Side-chain replacements in a minibinder against Arabidopsis PAP11

The target was probable plastid-lipid-associated protein 11 (PAP11), a chloroplast protein from Arabidopsis thaliana. Its site combined a helical patch of hydrophobic and charged side chains with neighbouring strands and loops rich in leucine and aromatic residues.

Target sequence: CSIFANPAQRAKRKLLELISEEDRGLRTQKDPKKRDEIVNAIESMTVIGRSSITTDDSLSATWRLLWTTEKEQLFIIEKAGLFGTTAGDVLQVIDVNKRILNNVITFPPDGVFFVRSDIDIASPQRVNFRFNSAVLRGKNWELPLPPFGKGWFENVYMDGEIRVAKDIRGDYLIVDRAPYNWTESFV

Starting binder, a helical protein of 120 residues: DPEEELKKALEALERLRRALKLDPESPEAYLELAKLLLRAAKLLARAAVEEDRAGNYQEADTLYAQAIWYLFAALFYLELALEQETDPSRREQLERLIKELEDKIREYMERAYQLTEKTS

This is the structural model for those sequences.
């Protein structure tokens, strides 16, 4: 019977419903009760994803932000109007074989903020990263920025559609696989 | 000497960033970091004016963009400080500085856009 066969899909659906109206996390920042509900749903996904390998070739993708608690990303999204635009898709572009991660915030039509990182697979679910460089780019200009930080994240759940992660700072990230590939050459 | 001042500000900024890794929830450190970033941004903008006057439009544009980024980082840290501040007088001071930074970001963006038109 289908209702007995899909506890993972029920937990996933619940998580996705909980985050759907949270404006990628901007609303959640002001609602600790909602945050707790989402974190509890993430723990359910963590249990479901326990023992899986989430750092194989299937991690290589353009991932699109659905929800996060990371204050830096949310701040950039919220303040995009200061750059004369709104934030578009927020992405993680990962290539496990090349050992790279690019964190990307788009500002349509031509703006992008991105951070290049090296990654190293530390365990079946943990990825270490170190930031190499950061760039803020507009249509006719580019600003290299000082690199910042290193750390790790753990993909506690991953399937063909979404990925759920926790990081060294205790922040959470929920992403889906974008229907496109992002490259640095889009300028 | 503006070049010496910028070097000192960047050195102080690096020392403070290192200290924040040890105590990342210090509202006083957030305010001091924001003040250093603002100081660096103003020095970069002054350098951009000098490059513009010299006809070095691409260099001026780059310096404004660097200034804008430092203002944006300062704004982030000021908002973190404001989240933790409970004294009404200090909250008002932080809110005024936040507004000033937002206005400067818009101003420097406009200057940078005008320089881009010159180099197009």
């Amino acid at each position: 019977c289908s209702i007995f066969a899909n506890p993972a899909q029920r937990a996933k659906r619940k998580l996705l419903e909980l985050i759907s109206e949270e404006d990628r996390g901007l609303r959640t920042q002001k609602d600790p009760k909602k945050r707790d509900e989402i974190v509890n749903a993430i723990e359910s996904m963590t249990v479901i994803g326990r023992s899986s390998i989430t750092t194989d070739d299937s991690l290589s993708a353009t991932w699109r932000l659905l929800w996060t608690t990371e204050k830096e990303q949310l701040f950039i999204i919220e303040k995009a109007g200061l750059f004369g635009t709104t934030a578009g898709d927020v992405l993680q572009v990962i290539d496990v074989n090349k050992r790279i991660l690019n964190n990307v915030i788009t500002f349509p039509p031509d703006g992008v903020f991105f951070v290049r990182s090296d990654i190293d697979i530390a365990s079946p679910q943990r990825v270490n990263f170190r930031f190499n460089s950061a760039v803020l780019r507009g249509k006719n200009w580019e600003l290299p920025l000082p690199p910042f930080g290193k750390g790790w994240f753990e993909n506690v759940y991953m399937d063909g559609e979404i990925r759920v992660a926790k990081d060294i700072r205790g922040d959470y990230l929920i992403v889906d696989r974008a229907p496109y590939n992002w490259t640095e050459s889009f300028v | 000497d503006p070049e010496e001042e910028l070097k000192k500000a960047l050195e102080a900024l690096e020392r403070l960033r290192r200290a924040l890794k040890l105590d990342p929830e210090s509202p006083e450190a957030y305010l001091e970091l924001a003040k250093l970033l603002l100081r660096a941004a103003k020095l970069l903008a002054r350098a951009a004016v000098e490059e513009d006057r010299a006809g070095n439009y691409q260099e001026a544009d780059t310096l404004y963009a660097q200034a804008i980024w430092y203002l944006f980082a300062a704004l982030f840290y000021l908002e973190l400080a404001l989240e933790q501040e409970t004294d009404p007088s200090r909250r008002e001071q932080l809110e005024r500085l936040i507004k000033e930074l937002e206005d400067k970001i818009r101003e420097y963006m406009e200057r940078a856009y005008q320089l881009t038109e010159k180099t197009s």

The helical patch ran from target Lys71 to Phe83, and the strands and loops supplied Trp141, Leu143, Leu145 and Phe148. All structures and outcomes described here were computed from a model and remain untested by experiment. Each step made replacements in the working design, meaning the best binder up to that point.

The first step, Arg17→Val with Thr116→Asn, came out level with the starting design in the prediction. Arg17 had no stable partner, whereas Val17, in the binder's first helix, lay against target Pro144, Leu145 and Pro146 in an altered pose. In the fourth helix, position 116 lost a faint contact with target Asn140. The new packing brought no net benefit, and neither replacement was kept.

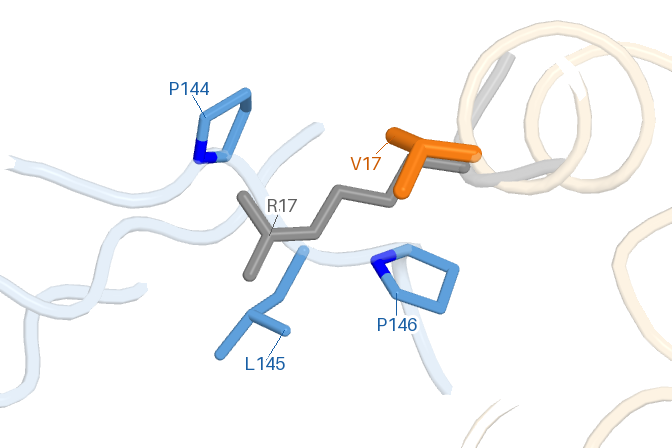
Arg17→Val near target Pro144, Leu145 and Pro146, with the old side chain in gray, the new one in orange and target residues in blue. Dashes in these pictures mark polar contacts in a single prediction; the description keeps to bonds found in a majority of the models.

Arg17→Lys with Phe76→Lys came out far behind in the prediction and was discarded. Binder Phe76, in the third helix, had rested against target Lys71, Glu72 and Phe75, and the variant could no longer be placed reliably. Trading that ring for a charge, close to a target lysine, was the likelier cause, although it was not tested alone.

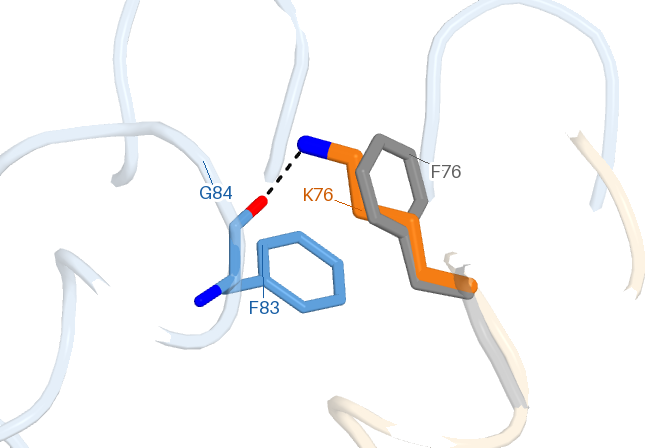
Phe76→Lys, with the old binder overlaid on the new pose and target Phe83 and Gly84 drawn.

Pairing Arg17→Leu with Ala73→Arg put the variant ahead in the prediction. Position 17 made no lasting contact before or after. In the third helix, Ala73 had also lacked a partner, but the longer, positive arginine formed a salt bridge with target Glu72. That pairing plausibly helped, though the step did not separate the two replacements. Both entered the working design.

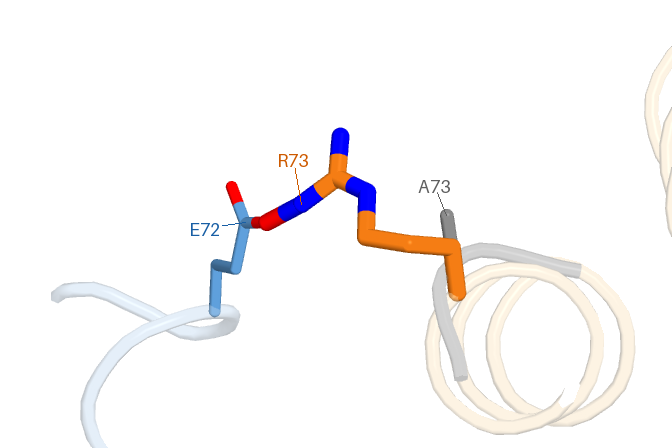
Ala73→Arg beside target Glu72.

Thr62→Val, Phe72→Tyr and Met109→Tyr together came out far behind the working design in the prediction. Binder Phe72 had sat among target Phe75, Ile76, Lys79 and Phe83. Tyrosine kept these neighbours and hydrogen-bonded to the backbone of the first two. Binder Tyr109 retained the methionine's contact with target Phe83 and bonded to its backbone, while the previously unengaged position 62 grazed target Leu143. Burying hydroxyl groups in this hydrophobic patch may have cost more than the bonds returned, and the set was dropped.

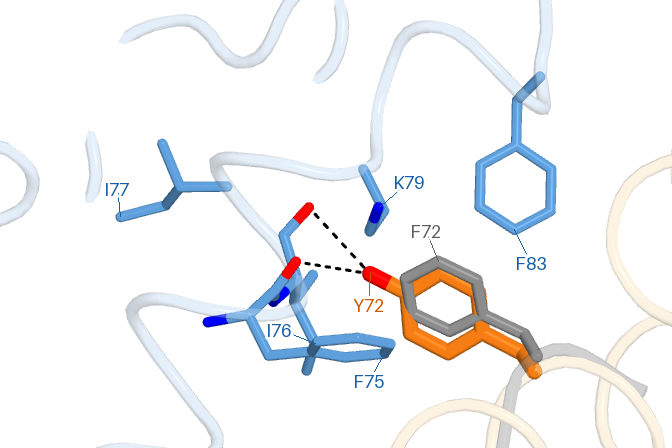
Phe72→Tyr among target Phe75, Ile76, Ile77, Lys79 and Phe83.

The combination of Thr62→Val, Phe72→Glu and Arg106→Val fell far behind in the prediction and was not kept. The model found no dependable arrangement for the complex. Binder Thr62 had been free of the target and Arg106 had only brushed target Leu82, so the most plausible cause was a carboxylate where the Phe72 ring had occupied a largely nonpolar site.

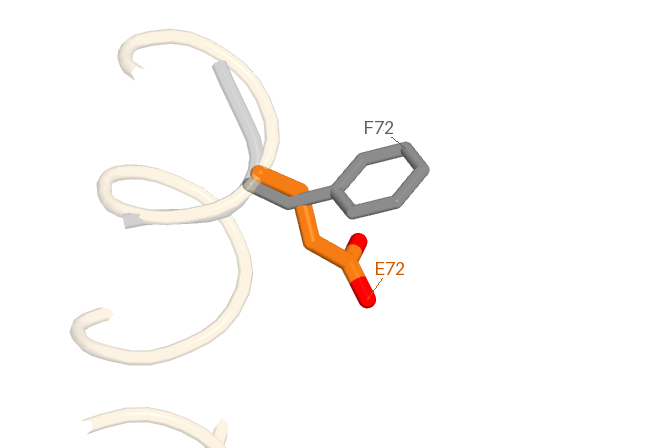
Phe72→Glu, with the old binder overlaid on the new pose and no target residue near enough to draw.

With Phe72→Tyr, Glu79→Gln and Met109→Val, the binder came out behind in the prediction. Its Tyr72 shifted from target Phe75 and Ile76 toward Leu82 and hydrogen-bonded to the backbone of target Lys79 and Ala80. Binder Gln79 still met target Phe75 but, being neutral, lost the salt bridge to Lys79. The shorter Val109 scarcely reached target Leu82 and Phe83. Any of these changes could have contributed, and new contacts from binder Glu14 and Lys21 to target Phe148 did not rescue the variant.

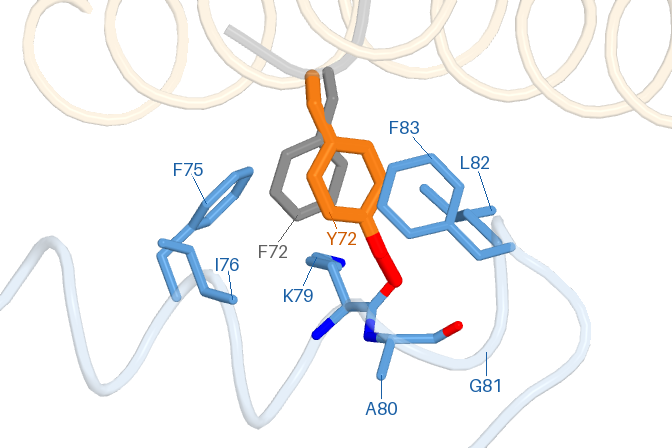
Phe72→Tyr with target Phe75, Ile76 and the stretch from Lys79 to Phe83.

Thr62→Leu, Thr116→Glu and Thr119→Leu came out ahead in the prediction and were carried forward. None of these threonines had engaged the target consistently in the working design. Leu62, in the third helix, now packed against target Trp141 and Leu143. In the fourth, Glu116 hydrogen-bonded to target Trp141 and Leu119 lightly touched Asn140. The gain probably came from extending the interface around the tryptophan, which offers both a nonpolar face and a hydrogen-bond donor, but no single replacement could be credited.

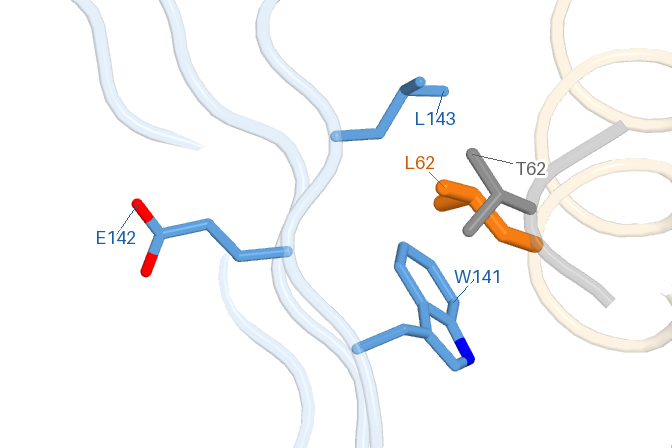
Thr62→Leu beside target Trp141, Glu142 and Leu143.

Phe72→Met alone finished about even in the prediction, so phenylalanine stayed. Methionine preserved the contacts with target Phe75, Lys79 and Phe83 but not Ile76. Elsewhere, binder Leu17 reached target Phe148, and binder Leu22 met target Phe131 and Phe148. This suggested that hydrophobic bulk mattered more than aromaticity at position 72.

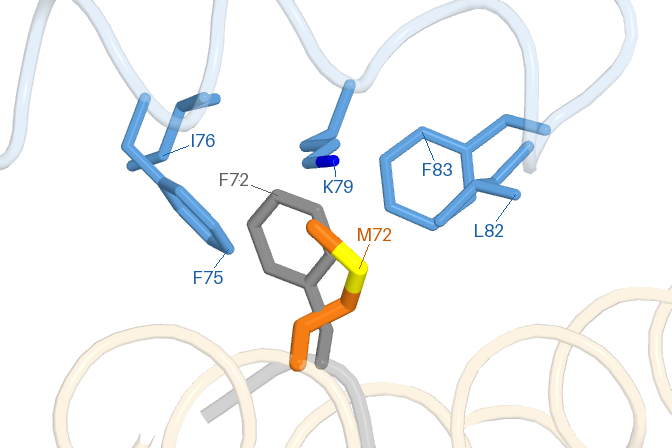
Phe72→Met among target Phe75, Ile76, Lys79, Leu82 and Phe83.

The single replacement Ala65→Tyr came out ahead in the prediction and joined the working design. This third-helix position touched target Trp141 both before and after, but the aromatic ring presumably covered more of the indole than a methyl group could. Adjustments elsewhere may also have helped: binder Leu17 met target Phe148, binder Arg106 met target Leu82, and binder Tyr113 hydrogen-bonded to the backbone of target Phe83. Binder Leu62 gave up its contact with target Leu143.

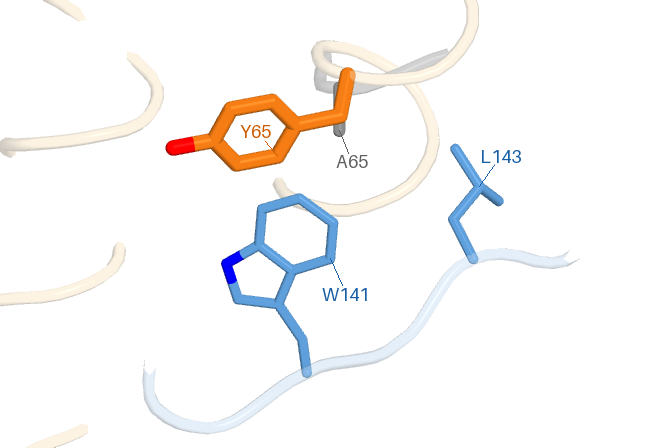
Ala65→Tyr beside target Trp141 and Leu143.

Asp61→Gln left the prediction essentially unchanged and was not adopted. The aspartate, early in the third helix, had only skimmed target Trp141, and glutamine made similarly marginal contact with Asn140 and Trp141. Binder Glu25 gained a salt bridge to target Arg169 while binder Tyr113 lost its hydrogen bond, among other shifts that may have cancelled out.

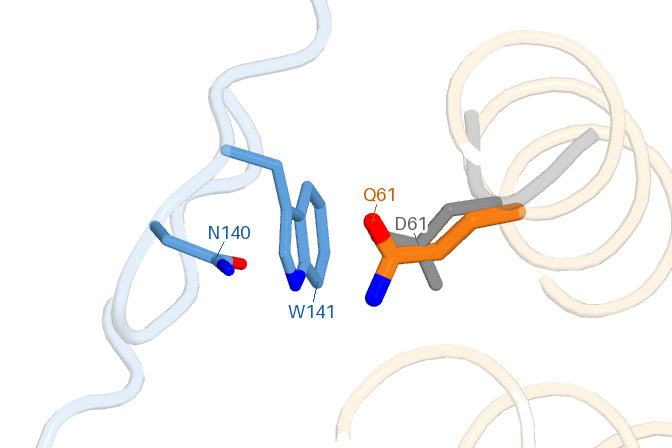
Asp61→Gln near target Asn140 and Trp141.

At the same position, Asp61→Trp came out behind in the prediction and was set aside. Unlike aspartate, it packed against target Trp141 and Leu143. However, binder Leu62 moved from target Trp141 to Leu143, and binder Gln66 lost its hold on that leucine. The bulky ring may have displaced neighbours that were already well seated.

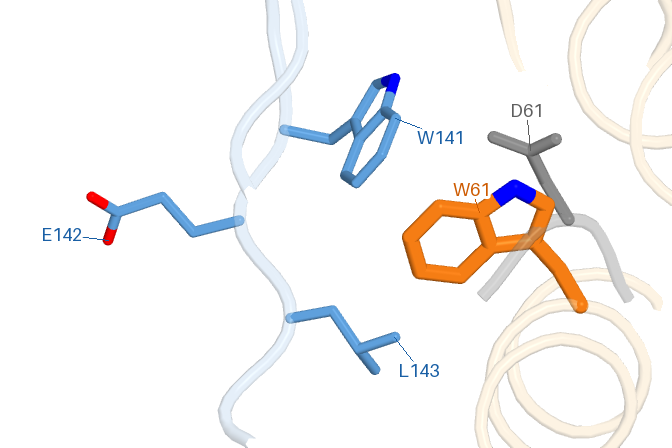
Asp61→Trp near target Trp141, Glu142 and Leu143.

Asp61→Leu ran level with the working design in the prediction, and aspartate was retained. Leucine made fuller contact with target Trp141, as did binder Glu116, and binder Glu25 paired with target Arg169, while binder Leu17 left target Phe148. The contacts did not clearly explain why the added packing brought no advantage.

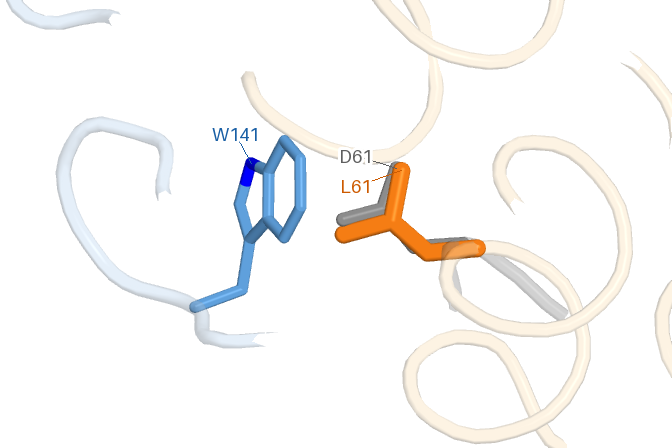
Asp61→Leu beside target Trp141.

A step combining Leu75→Met, Glu79→Trp and Tyr113→Gln came out about even in the prediction and was not carried forward. Binder positions 75 and 79 both stayed on target Phe75, with methionine adding target Leu82 and tryptophan adding target Lys71. Binder Gln113 lacked the tyrosine's bond to the backbone of target Phe83. That loss and reduced packing elsewhere may have offset the gains.

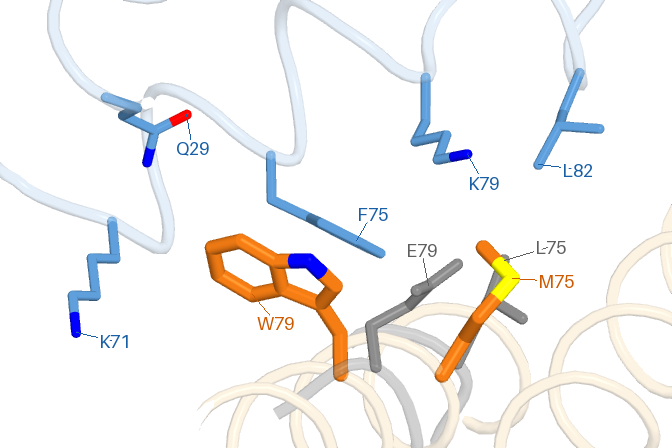
Glu79→Trp and Leu75→Met with target Gln29, Lys71, Phe75, Lys79 and Leu82.

Gln66→Phe placed the binder behind in the prediction, so glutamine remained. The ring kept glutamine's contact with target Leu143 and added Leu145. Meanwhile binder Leu62 left target Trp141, binder Phe72 left target Leu82, and the salt bridge from binder Arg73 to target Glu72 disappeared. A locally reasonable hydrophobic match seemed to disturb the wider interface.

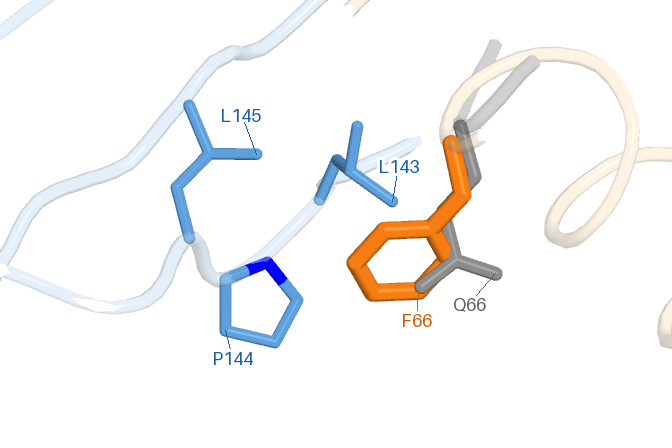
Gln66→Phe beside target Leu143, Pro144 and Leu145.

The best design overall carried Arg17→Leu, Thr62→Leu, Ala65→Tyr, Ala73→Arg, Thr116→Glu and Thr119→Leu. It came out far ahead of the start in the prediction, with a confidently modelled interface.

Final sequence: DPEEELKKALEALERLLRALKLDPESPEAYLELAKLLLRAAKLLARAAVEEDRAGNYQEADLLYYQAIWYLFRALFYLELALEQETDPSRREQLERLIKELEDKIREYMERAYQLEEKLS

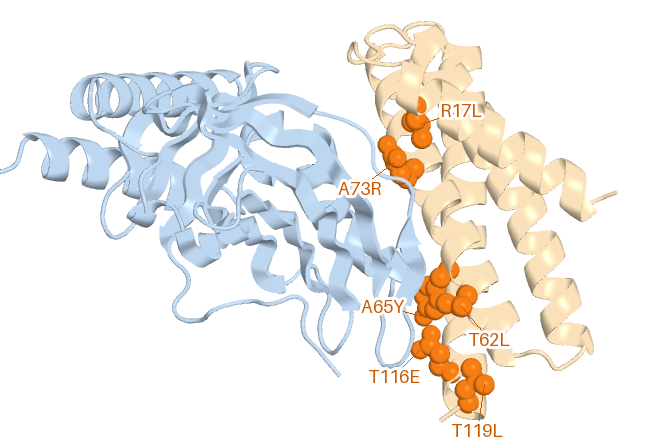
The final complex, with the target in pale blue, the binder in pale orange and side chains that differ from the start as orange spheres.

The predictions favored a binder that covered the target's helical patch, around Phe75, Leu82 and Phe83, with hydrophobic side chains. On the binder, these were phenylalanine or methionine at 72 and phenylalanine at 76, supported by Leu75, Ile105 and Met109. Complementary charges bordered this core, with binder Arg73 opposite target Glu72 and binder Glu102 opposite target Lys79. Around target Trp141, the predictions favored tyrosine at binder position 65, accompanied by leucine at 62 and a hydrogen-bonding glutamate at 116, while binder Gln66 and Trp69 covered target Leu143 and Leu145. They disfavored variants with glutamate or tyrosine at binder position 72, lysine at 76, or tyrosine or valine at 109, although each was tested only alongside other replacements. They also disfavored tryptophan at 61 and phenylalanine at 66, where a large ring gained local contact as established contacts were lost.